# Notebook: an antibody Fv against a bacterial N-acetyltransferase domain

The target is an N-acetyltransferase domain-containing protein from bacteria.

Target sequence: MIREIRVEDAASFLQLSKQLDEETKFMLYETGERKTTVEQQEKMVHRFIENEYATIFVAVKEERIVGFILVDGNNIQRKRHVAGIVIGILQEYSGRGIGTSLFKEVEKWARLHDVWRLELTVMAHNTRAQALL

Starting Fv, VH and VL, each numbered sequentially: VH: DVQLQESGPSLVKPSQTLSLTCSVTGDAGLIATWSWIRKFPGNRLEYMGFVDFMFLTFYNPSLKSRISITRDTSKNQYYLDLNSVTTEDTATYYCANLQNGYWGQGTLVTVSA VL: DIVLTQSPATLSVTPGNSVSLSCRASQSVSNNLHWYQQKSHESPRLLIKYASELESGIPSRFSGSGSGTDFTLSINSVETEDFGMYFCQQSNALPYTFGGGTKLEIK

Co-folded model of the target and the binder:
């Protein structure tokens, strides 16, 4: 099931984020640790929900968040109609079409919000992008 | 427009902790990642690390856990702490959002007895 | 760490002439290679992102090319404001790294 994120998803989203950190740990580098509190995660989710040019879609399996796609269309420089995206899917659930389904929801959202182009913003870990199949 | 400004001491004694603040005005987007970079005498640039919009951090292994990068989202501020400094840490320190090419003016920090 | 080797270290040019600056990576960085200009006492200024994409507000006399390990920054008809340091930076792998720079100076 693919749907937009809600503030009450913050704890589950944080657990997804921590699991994704563990899955990439052996392949990329020794990173700092994620010390995000549930309250901080709720504030982050709330900022996305309040922004009309941003959203987060989550993939839910058995009442658990197993993947996400973040959309930030709030590029105010010269690319207002361009949105940046970040995507992550648990390795256990990769290769099941979840990434395609998440991307299709973003395409529908983009059409409704006059976004012409989606750009993958990868200033961090390419391994999370590879886990997305 | 987005503006970044570094602030903190210009002189730090060896063995002390260097602490810098990056203050950001304007909207750099929700997915922004905030980096610290330093330039040594002789024009060598070193990437120090980042903190991202979800509080994930990366630290350059060359800094051997002497580094901490933190943030206060409500103040739109990002902080660098570098412990146990030596004269080899004398450099101009920049905060940056590399995704959009935004850099602060830089602040020269001299480590001297 | 990915080493970026820039050449030449110094390049002297008469204004109006064209120049090319080289950046070579120790392993493939795909197109995750960016070019900056830095003048004395200023912060780095992004010129070219992702090997060939001209940053907004940068004059069209600047262009970038290459992929993988070999990259070039070209400046057609150098102007007096173009003198300064030029750095390449890779974002393909952490830690990100910078080249040693090329100084562009008046001949």
């Amino acid at each position: 099931m693919i749907r937009e994120i809600r503030v009450e998803d913050a704890a589950s989203f944080l657990q997804l984020s921590k699991q994704l950190d563990e899955e990439t740990k052996f392949m990329l580098y020794e990173t700092g640790e994620r010390k995000t509190t549930v309250e901080q995660q709720e504030k982050m989710v709330h900022r996305f929900i309040e922004n009309e040019y941003a959203t987060i879609f989550v993939a839910v399996k058995e009442e658990r968040i197993v993947g996400f796609i973040l959309v930030d269309g709030n590029n105010i420089q010269r690319k207002r109609h361009v949105a940046g995206i970040v995507i992550g899917i648990l390795q256990e659930y990769s290769g099941r079409g979840i990434g395609t389904s998440l991307f299709k929801e973003v395409e529908k959202w983009a059409r409704l919000h006059d976004v012409w182009r989606l750009e993958l913003t990868v200033m961090a870990h390419n391994t999370r992008a590879q886990a997305l199949l | 427009d987005v503006q970044l400004q570094e602030s903190g001491p210009s002189l730090v004694k060896p063995s002390q902790t260097l602490s810098l603040t990056c203050s950001v005005t304007g909207d750099a987007g929700l997915i922004a990642t905030w980096s610290w970079i330093r330039k040594f005498p002789g024009n060598r640039l070193e990437y120090m690390g980042f903190v991202d919009f979800m509080f994930l951090t990366f630290y350059n292994p060359s800094l051997k856990s002497r580094i901490s990068i933190t943030r206060d989202t409500s103040k739109n501020q990002y902080y660098l702490d570098l412990n146990s400094v030596t004269t080899e840490d004398t450099a101009t320190y920049y905060c940056a959002n590399l995704q959009n090419g935004y850099w602060g003016q830089g602040t020269l920090v001299t480590v001297s007895a | 760490d990915i080493v970026l080797t820039q050449s030449p270290a110094t390049l002297s040019v008469t204004p109006g002439n064209s120049v090319s600056l080289s950046c070579r990576a120790s392993q493939s960085v795909s197109n995750n290679l960016h070019w900056y200009q830095q003048k004395s006492h200023e912060s780095p200024r992004l010129l070219i992102k992702y090997a060939s994409e001209l940053e907004s507000g940068i004059p069209s006399r600047f262009s970038g090319s290459g992929s993988g390990t070999d990259f070039t920054l070209s400046i057609n008809s150098v102007e007096t404001e173009d003198f300064g340091m030029y750095f390449c930076q890779q974002s393909n792998a952490l830690p990100y790294t910078f080249g040693g720079g090329t100084k562009l100076e008046i001949k």

Every structure and binding effect described here is a structure prediction model's output, presumably a reasonable guess, and none was measured.

## CDR-H1, CDR-H2 and the light-chain loops

Round 1 took the starting Fv as the incumbent and tested VH p.Leu30Phe + VH p.Ile31Leu + VL p.Ser91Asn. Leu30 lay against the target's Phe48, Asn51 and Asp72, and Ile31 against Asp72 and Val86; both also hydrogen-bonded to Asp72 through their backbones. VL Ser91 only grazed Met123. The trio was predicted to impair binding, so the incumbent stayed. The model gave no trustworthy placement for the new side chains, leaving the cause open.

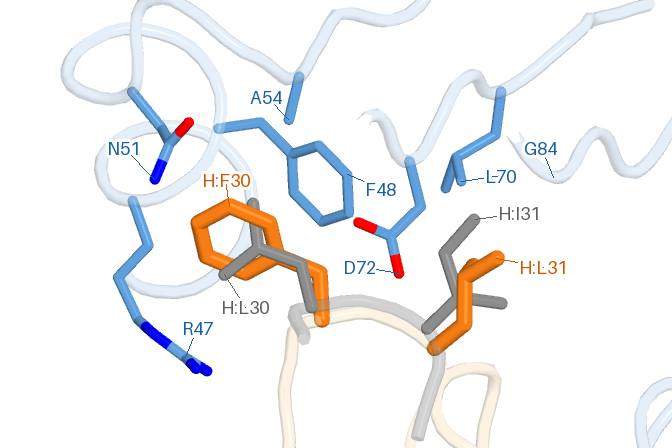
VH p.Leu30Phe and p.Ile31Leu, with old side chains in gray, new ones in orange and target residues including Phe48, Asn51 and Asp72 in blue. The close-ups each come from a single predicted structure, whose polar contacts are dashed; the discussion ignores those that don't recur across predictions.

Round 2 combined VH p.Phe53Val + VH p.Met54His + VL p.Glu55Gln + VL p.Tyr96Leu. Phe53 sat on the target's Met44 and Leu70. Met54 touched Phe13 and Met44, with backbone hydrogen bonds to Arg34 and Thr36. VL Glu55 had no steady contact, while VL Tyr96 packed against Met123 and hydrogen-bonded to the backbone of Met123 and Ala124. The set was expected to hurt binding, and the incumbent was kept. No reliable pose emerged; one possible factor is that valine offers less nonpolar surface than phenylalanine.

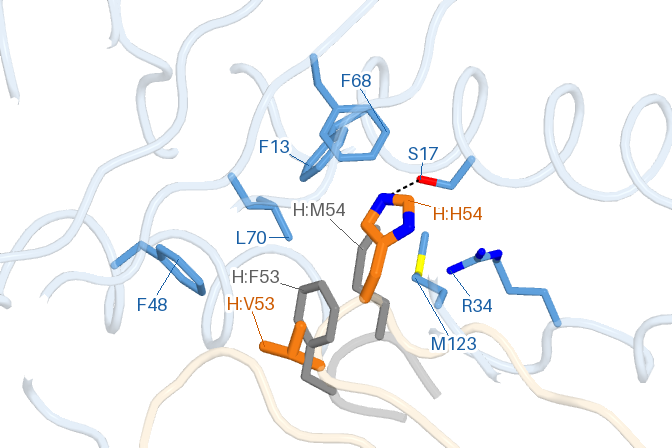
VH p.Met54His and p.Phe53Val beside the target's Phe13, Arg34, Phe48 and Leu70.

Round 3 brought VH p.Leu30Gln + VH p.Phe50Arg + VL p.Leu54Tyr + VL p.Asn92Tyr. Leu30 held its place by the target's Phe48, Asn51 and Asp72, and Phe50 rested on His125. Neither VL residue had a steady contact. Binding was predicted to suffer badly, and the incumbent remained. The new contacts could not be read with confidence, though polar glutamine is probably a poorer partner for Phe48 than leucine.

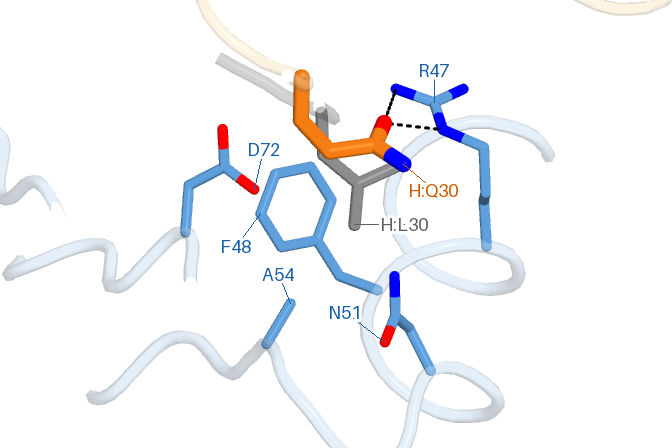
VH p.Leu30Gln near the target's Phe48, Asn51 and Asp72.

## The middle of CDR-H2

Round 4 was a single substitution, VH p.Leu56Lys. Leu56 had packed against the target's Arg34. The change was predicted to improve binding and became the incumbent. Lys56 formed a salt bridge with the target's Asp21, and the unchanged Phe53 gained contact with Val86. The attraction between opposite charges is the likely reason.

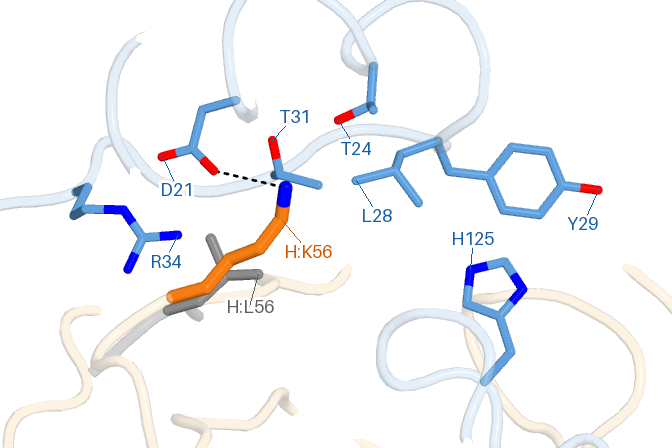
VH p.Leu56Lys among target residues including Asp21, Tyr29 and Arg34.

Round 5 joined VH p.Leu30Phe + VH p.Phe53Trp + VL p.Tyr96Asp. In the incumbent, Leu30 touched the target's Arg47, Phe48, Asn51 and Asp72 and kept its backbone hydrogen bond to Asp72. Phe53 packed on Met44, Leu70 and Val86, and VL Tyr96 lay on His125 while hydrogen-bonding to the backbone of Asn126. The combination was expected to hurt binding severely and was not carried forward. Without a dependable pose, the three effects cannot be separated; the bulk of tryptophan may have been hard to fit.

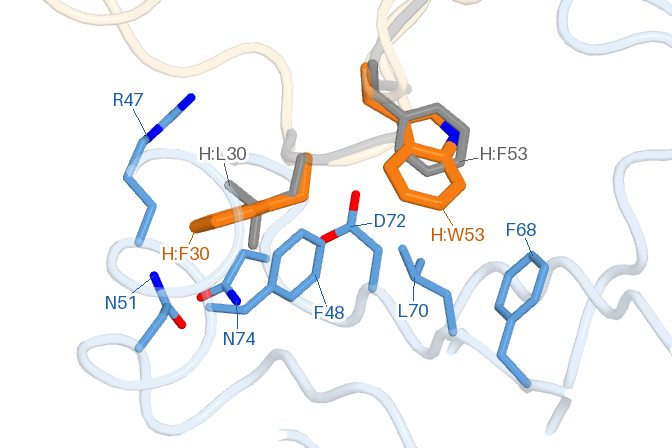
VH p.Leu30Phe and p.Phe53Trp near the target's Phe48, Leu70 and Asp72.

Round 6 changed four residues: VH p.Phe50Ser + VH p.Met54Glu + VH p.Phe55Tyr + VL p.Ala93Ser. Phe50 touched the target's Ala124; Met54 packed on Phe13 and Met44, with a backbone hydrogen bond to Arg34; Phe55 lay against Thr36 and Gln40; VL Ala93 had no steady contact. Together they were predicted to strengthen binding, and all four were carried forward. Glu54 formed a salt bridge with Arg34 and a backbone hydrogen bond to Thr36. Tyr55 kept Gln40, Lys56 reached Gly32 and Arg34, and Thr57 paired backbone to backbone with Glu33. Ser50 and VL Ser93 touched nothing steadily. The new charge pair at position 54 probably helped, but the round does not isolate it.

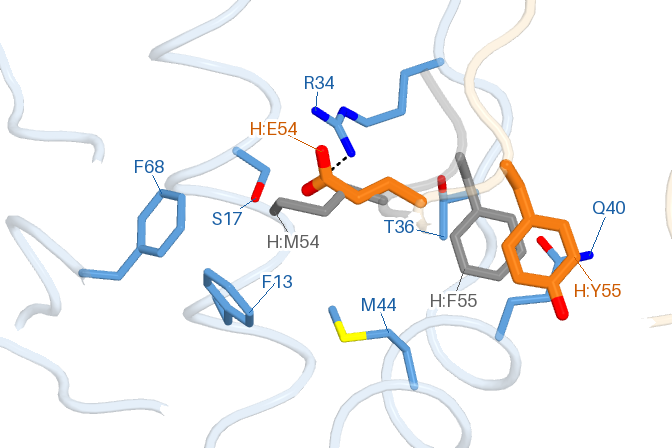
VH p.Met54Glu and p.Phe55Tyr beside target residues including Arg34, Thr36, Gln40 and Met44.

Round 7 tested VH p.Leu30Pro + VH p.Ser50Thr + VH p.Tyr55Arg + VL p.Ser93Gly. Leu30 still contacted the target's Arg47, Phe48, Asn51 and Asp72, with its backbone bonded to Asp72, and Tyr55 sat on Gln40. Ser50 and VL Ser93 were idle. A large loss of binding was predicted, and the incumbent stood. Pro30 kept only Phe48 and Asp72, and both backbone hydrogen bonds to Asp72, from positions 30 and 31, disappeared. Arg55 touched Thr36 and Gln40, while the Thr57 pairing with Glu33 was lost. Proline's constrained backbone may explain part of this.

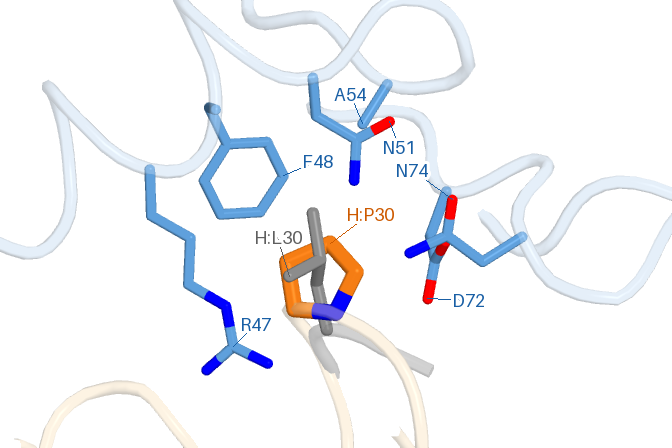
VH p.Leu30Pro near the target's Arg47, Phe48 and Asp72.

## CDR-H3 and the start of CDR-H1

Round 8 made one substitution, VH p.Gln99Arg. Gln99 had only light contact with the target's Thr121 and Asn126. Alone, the change was expected to hurt binding, and the incumbent was retained. Arg99 still brushed Thr121 but no longer Asn126. So small a difference in contacts does not really account for the result.

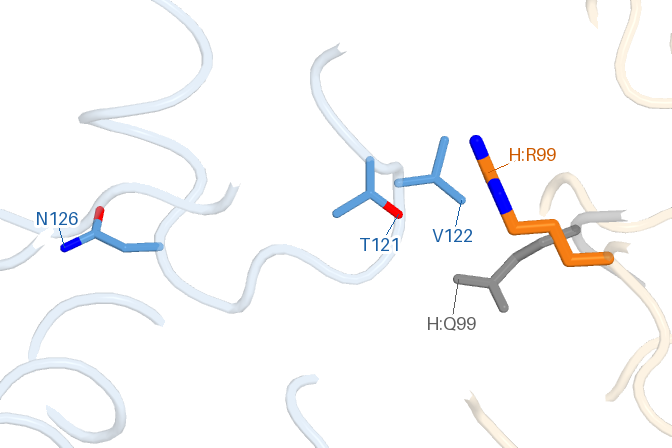
VH p.Gln99Arg by the target's Thr121, Val122 and Asn126.

Round 9 put that substitution in new company: VH p.Gly29Ser + VH p.Ser50Phe + VH p.Gln99Arg. Gly29 grazed the target's Asp72 and Asn74, Ser50 had no steady contact, and Gln99 was as before. This trio was predicted to improve binding and became the incumbent. Ser29 hydrogen-bonded to Asp72, Phe50 packed on Gly32, and Arg99 again merely brushed Thr121. The pose shifted, and Lys56 gave up its salt bridge with Asp21. Since Arg99 had looked unfavorable alone, the gain more likely came from Ser29, Phe50 or the combination.

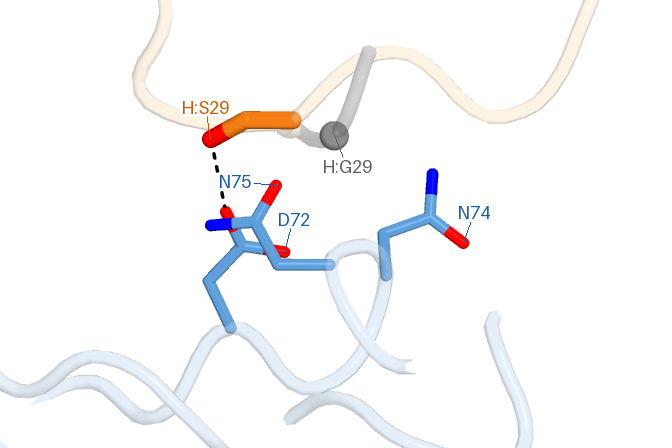
VH p.Gly29Ser beside the target's Asp72, Asn74 and Asn75.

Round 10 comprised VH p.Ser29Gly + VH p.Tyr55Phe + VH p.Arg99Gln + VL p.Glu55Asn. Ser29 bonded to the target's Asp72, Tyr55 packed on Gln40, Arg99 skimmed Thr121, and VL Glu55 had no steady contact. Binding was expected to be much weaker, so the incumbent held. Gly29 merely grazed Asp72 and Asn74, and in a shifted pose the unchanged Phe50 left Gly32. Phe55 kept Gln40. Losing the hydrogen-bonding side chain at position 29 is a plausible contributor.

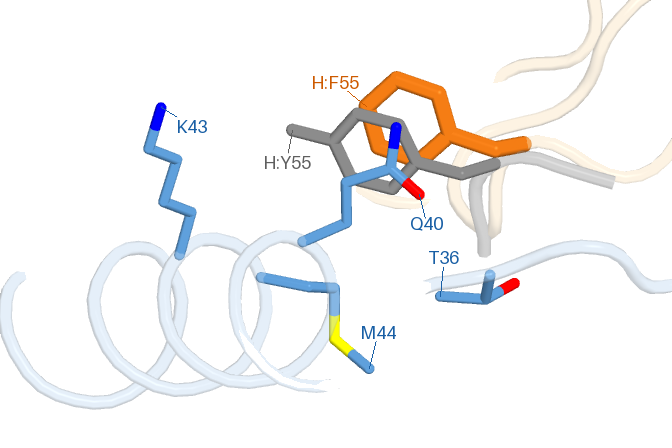
VH p.Tyr55Phe near the target's Thr36, Gln40 and Met44.

## CDR-H2 across the target's loop and helix

Round 11 examined VH p.Tyr55Trp alone. Tyr55 packed on the target's Gln40. The larger ring was predicted to impair binding, and the incumbent stayed. Trp55 kept Gln40 and added Met44, while Leu30 lost its contact with Arg47. The local contacts do not explain the drop, which is a reminder that more contact need not mean a better prediction.

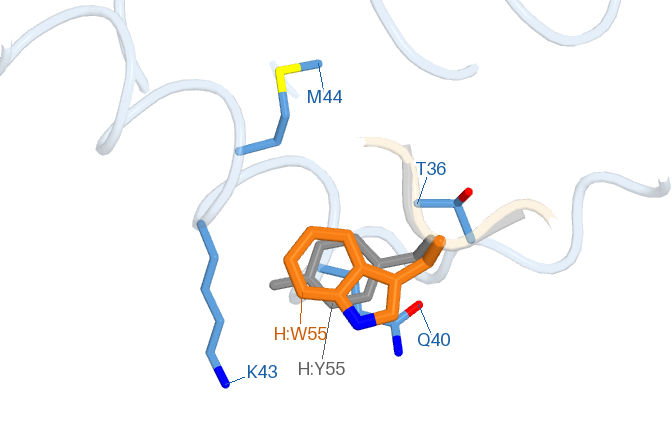
VH p.Tyr55Trp beside the target's Gln40, Lys43 and Met44.

Round 12 gathered VH p.Asp27Leu + VH p.Lys56Asn + VH p.Tyr102Phe + VL p.Leu94Ser. Asp27 grazed the target's Asn74 and Ile76. Lys56 packed on Glu33 and Arg34, although its charge matched that of nearby Arg34. Tyr102 had no steady contact, and VL Leu94 rested on Glu30. The group was expected to hurt binding and was set aside. Leu27 packed on Ile76, and Asn56 hydrogen-bonded to Thr36 and to the backbone of Lys35. Yet VL Ser94 only brushed Met27, and as the pose shifted Phe50 lost Gly32 and Thr57 its pairing with Glu33. Those losses may have outweighed the new bonds.

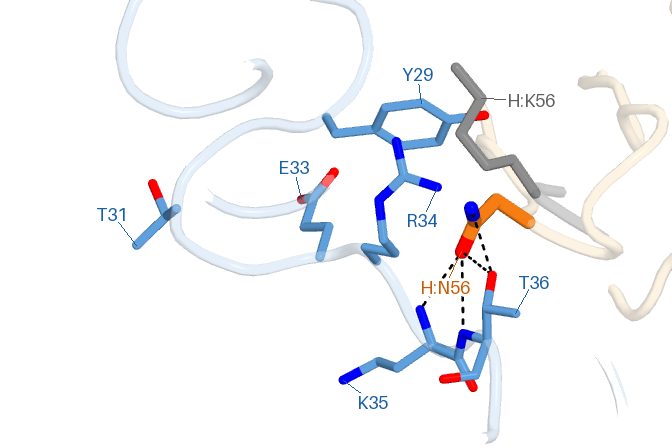
VH p.Lys56Asn among target residues including Glu33, Arg34, Lys35 and Thr36.

## VH positions 30 and 53 and their neighbors

Round 13 used VH p.Leu30Asp + VH p.Ile31Val + VH p.Phe50Trp. Leu30 now touched the target's Arg47, Phe48, Asn51, Asp72 and Asn74; Ile31 packed on Phe48, Leu70 and Asp72; both backbones bonded to Asp72. Phe50 lay on Gly32. Binding was predicted to drop sharply, and the incumbent was unchanged. The Fv took up a different pose in which Asp30 only brushed Leu28, Val31 had no steady contact and Trp50 packed on Glu33. A negative charge is probably unwelcome beside Phe48 and Asp72.

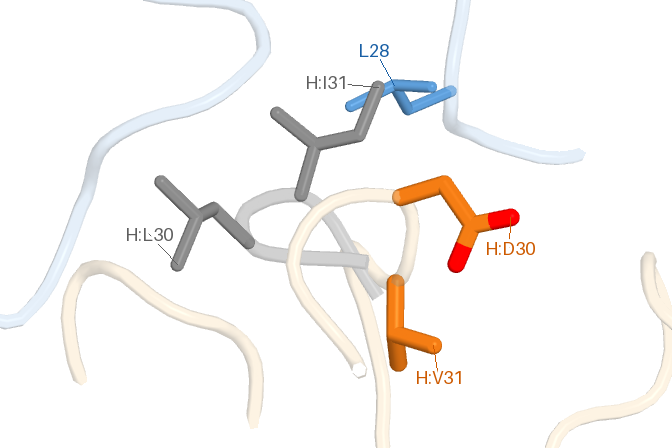
VH p.Leu30Asp and p.Ile31Val near the target's Leu28, with the old binder laid onto the new pose.

Round 14 isolated VH p.Phe53Ser. Phe53 packed on the target's Met44, Phe48 and Leu70. This one substitution was expected to hurt binding greatly, and the incumbent was kept. The pose was again different, with Ser53 just skimming Val86, Thr121 and Val122. Serine is small and polar, so it likely cannot replace phenylalanine's nonpolar contact.

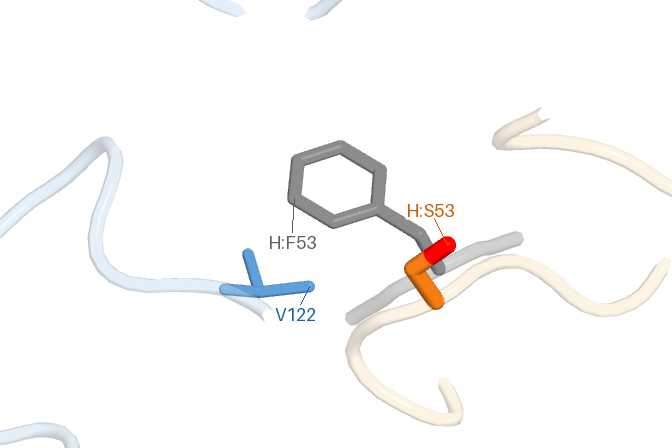
VH p.Phe53Ser by the target's Val122, with the old binder laid onto the new pose.

Round 15 altered three neighbors: VH p.Glu54Gln + VH p.Lys56Leu + VH p.Thr57Ile. Glu54 held its salt bridge with the target's Arg34 and its backbone bond to Thr36, Lys56 packed on Glu33 and Arg34, and Thr57 paired with the backbone of Glu33. A large loss of binding was predicted, and none of the three was adopted. Gln54 kept backbone bonds to Arg34 and Thr36 and touched Met44; Leu56 still lay on Glu33 and Arg34; Ile57 kept its pairing and added Lys35. The missing salt bridge is the clearest likely cost.

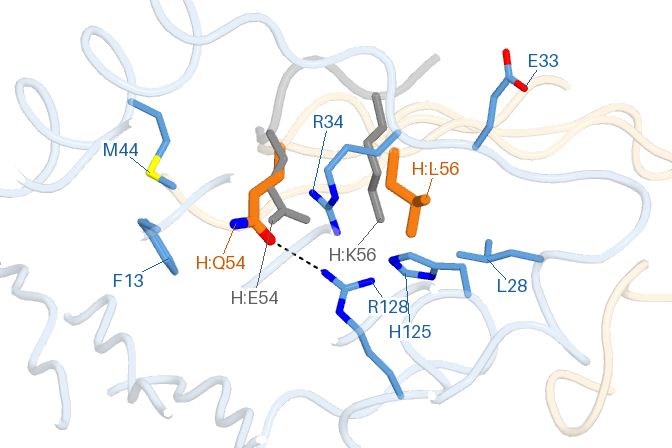
VH p.Lys56Leu and p.Glu54Gln beside target residues including Glu33, Arg34 and Met44.

Round 16 tried VH p.Asp27Tyr + VH p.Ser29Asp + VH p.Phe53Trp + VH p.Glu54Trp. Asp27 grazed the target's Asn74 and Ile76, Ser29 bonded to Asp72, Phe53 packed on Met44, Phe48 and Leu70, and Glu54 paired with Arg34. The set was predicted to impair binding, and the incumbent remained. Many contacts appeared: Tyr27 on Ile76, Trp53 on Val86 and Met123, Trp54 on Phe13, Ser17 and Phe68, and Lys56 back with Asp21. But the Glu54 salt bridge was gone, and Asp29, despite bonding to the backbone of Asn75 and Ile76, sat near like-charged Asp72. These charge changes may have cost more than the added packing gave.

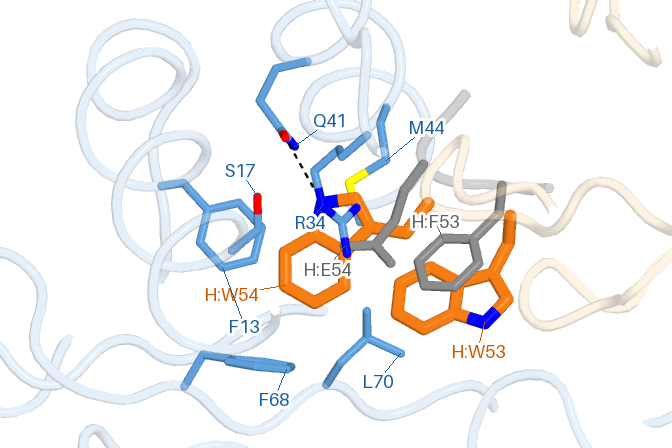
VH p.Glu54Trp and p.Phe53Trp near the target's Phe13, Arg34, Met44 and Phe68.

Round 17 consisted of VH p.Ser29Tyr + VH p.Phe53Gln + VH p.Glu54Ala + VH p.Arg99Ser. The incumbent's Ser29 bonded to the target's Asp72, Phe53 packed on Met44, Phe48 and Leu70, Glu54 paired with Arg34, and Arg99 brushed Thr121. Binding was expected to fall a long way, and the incumbent stayed in place. No confident placement came back, but alanine cannot form the salt bridge that Glu54 made.

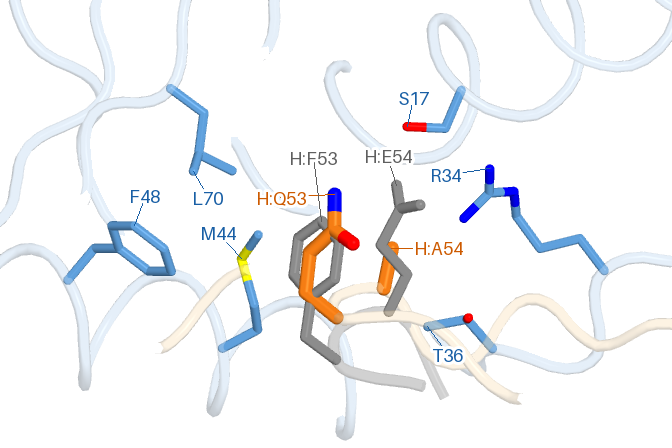
VH p.Phe53Gln and p.Glu54Ala beside target residues including Arg34, Met44, Phe48 and Leu70.

## The final design

The best design overall was the incumbent from round 9, predicted to bind far better than the starting Fv, with moderate confidence in its interface. It differs from the start by VH p.Gly29Ser + VH p.Met54Glu + VH p.Phe55Tyr + VH p.Leu56Lys + VH p.Gln99Arg + VL p.Ala93Ser.

Final Fv, VH and VL: VH: DVQLQESGPSLVKPSQTLSLTCSVTGDASLIATWSWIRKFPGNRLEYMGFVDFEYKTFYNPSLKSRISITRDTSKNQYYLDLNSVTTEDTATYYCANLRNGYWGQGTLVTVSA VL: DIVLTQSPATLSVTPGNSVSLSCRASQSVSNNLHWYQQKSHESPRLLIKYASELESGIPSRFSGSGSGTDFTLSINSVETEDFGMYFCQQSNSLPYTFGGGTKLEIK

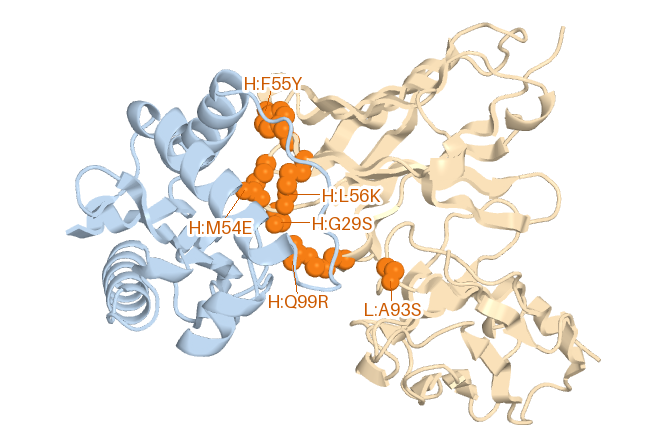
The whole final complex, with the target in pale blue, the binder in pale orange and the side chains that differ from the start as orange spheres.

## What this target wants from a binder

The predictions favor a VH-led interface with a nonpolar core. At position 53, phenylalanine suits the target's Met44, Phe48 and Leu70; serine alone was heavily penalized, and valine, tryptophan and glutamine appeared only in losing sets. Leucine at 30 is favored beside Phe48 and Asp72. Phenylalanine, glutamine, proline and aspartate all lost there, though never tested alone.

Around that core, charge and polarity matter. Lysine at 56 has the clearest support, having helped by itself. Glutamate at 54 fits Arg34, and every set that removed it lost. Tyrosine at 55 is preferred to tryptophan, while the cases against phenylalanine and arginine are confounded. Serine at 29 suits Asp72; aspartate there risks repulsion.

Some positions depend on context. Both serine and phenylalanine at 50 occurred in improved designs, and arginine at 99 looked harmful alone but was acceptable beside Ser29 and Phe50. VL contributes less, mainly through Leu94 at Glu30. The predictions advise against trading the core's nonpolar side chains for small or polar ones, breaking the Glu54 pairing, or counting contacts as proof of improvement.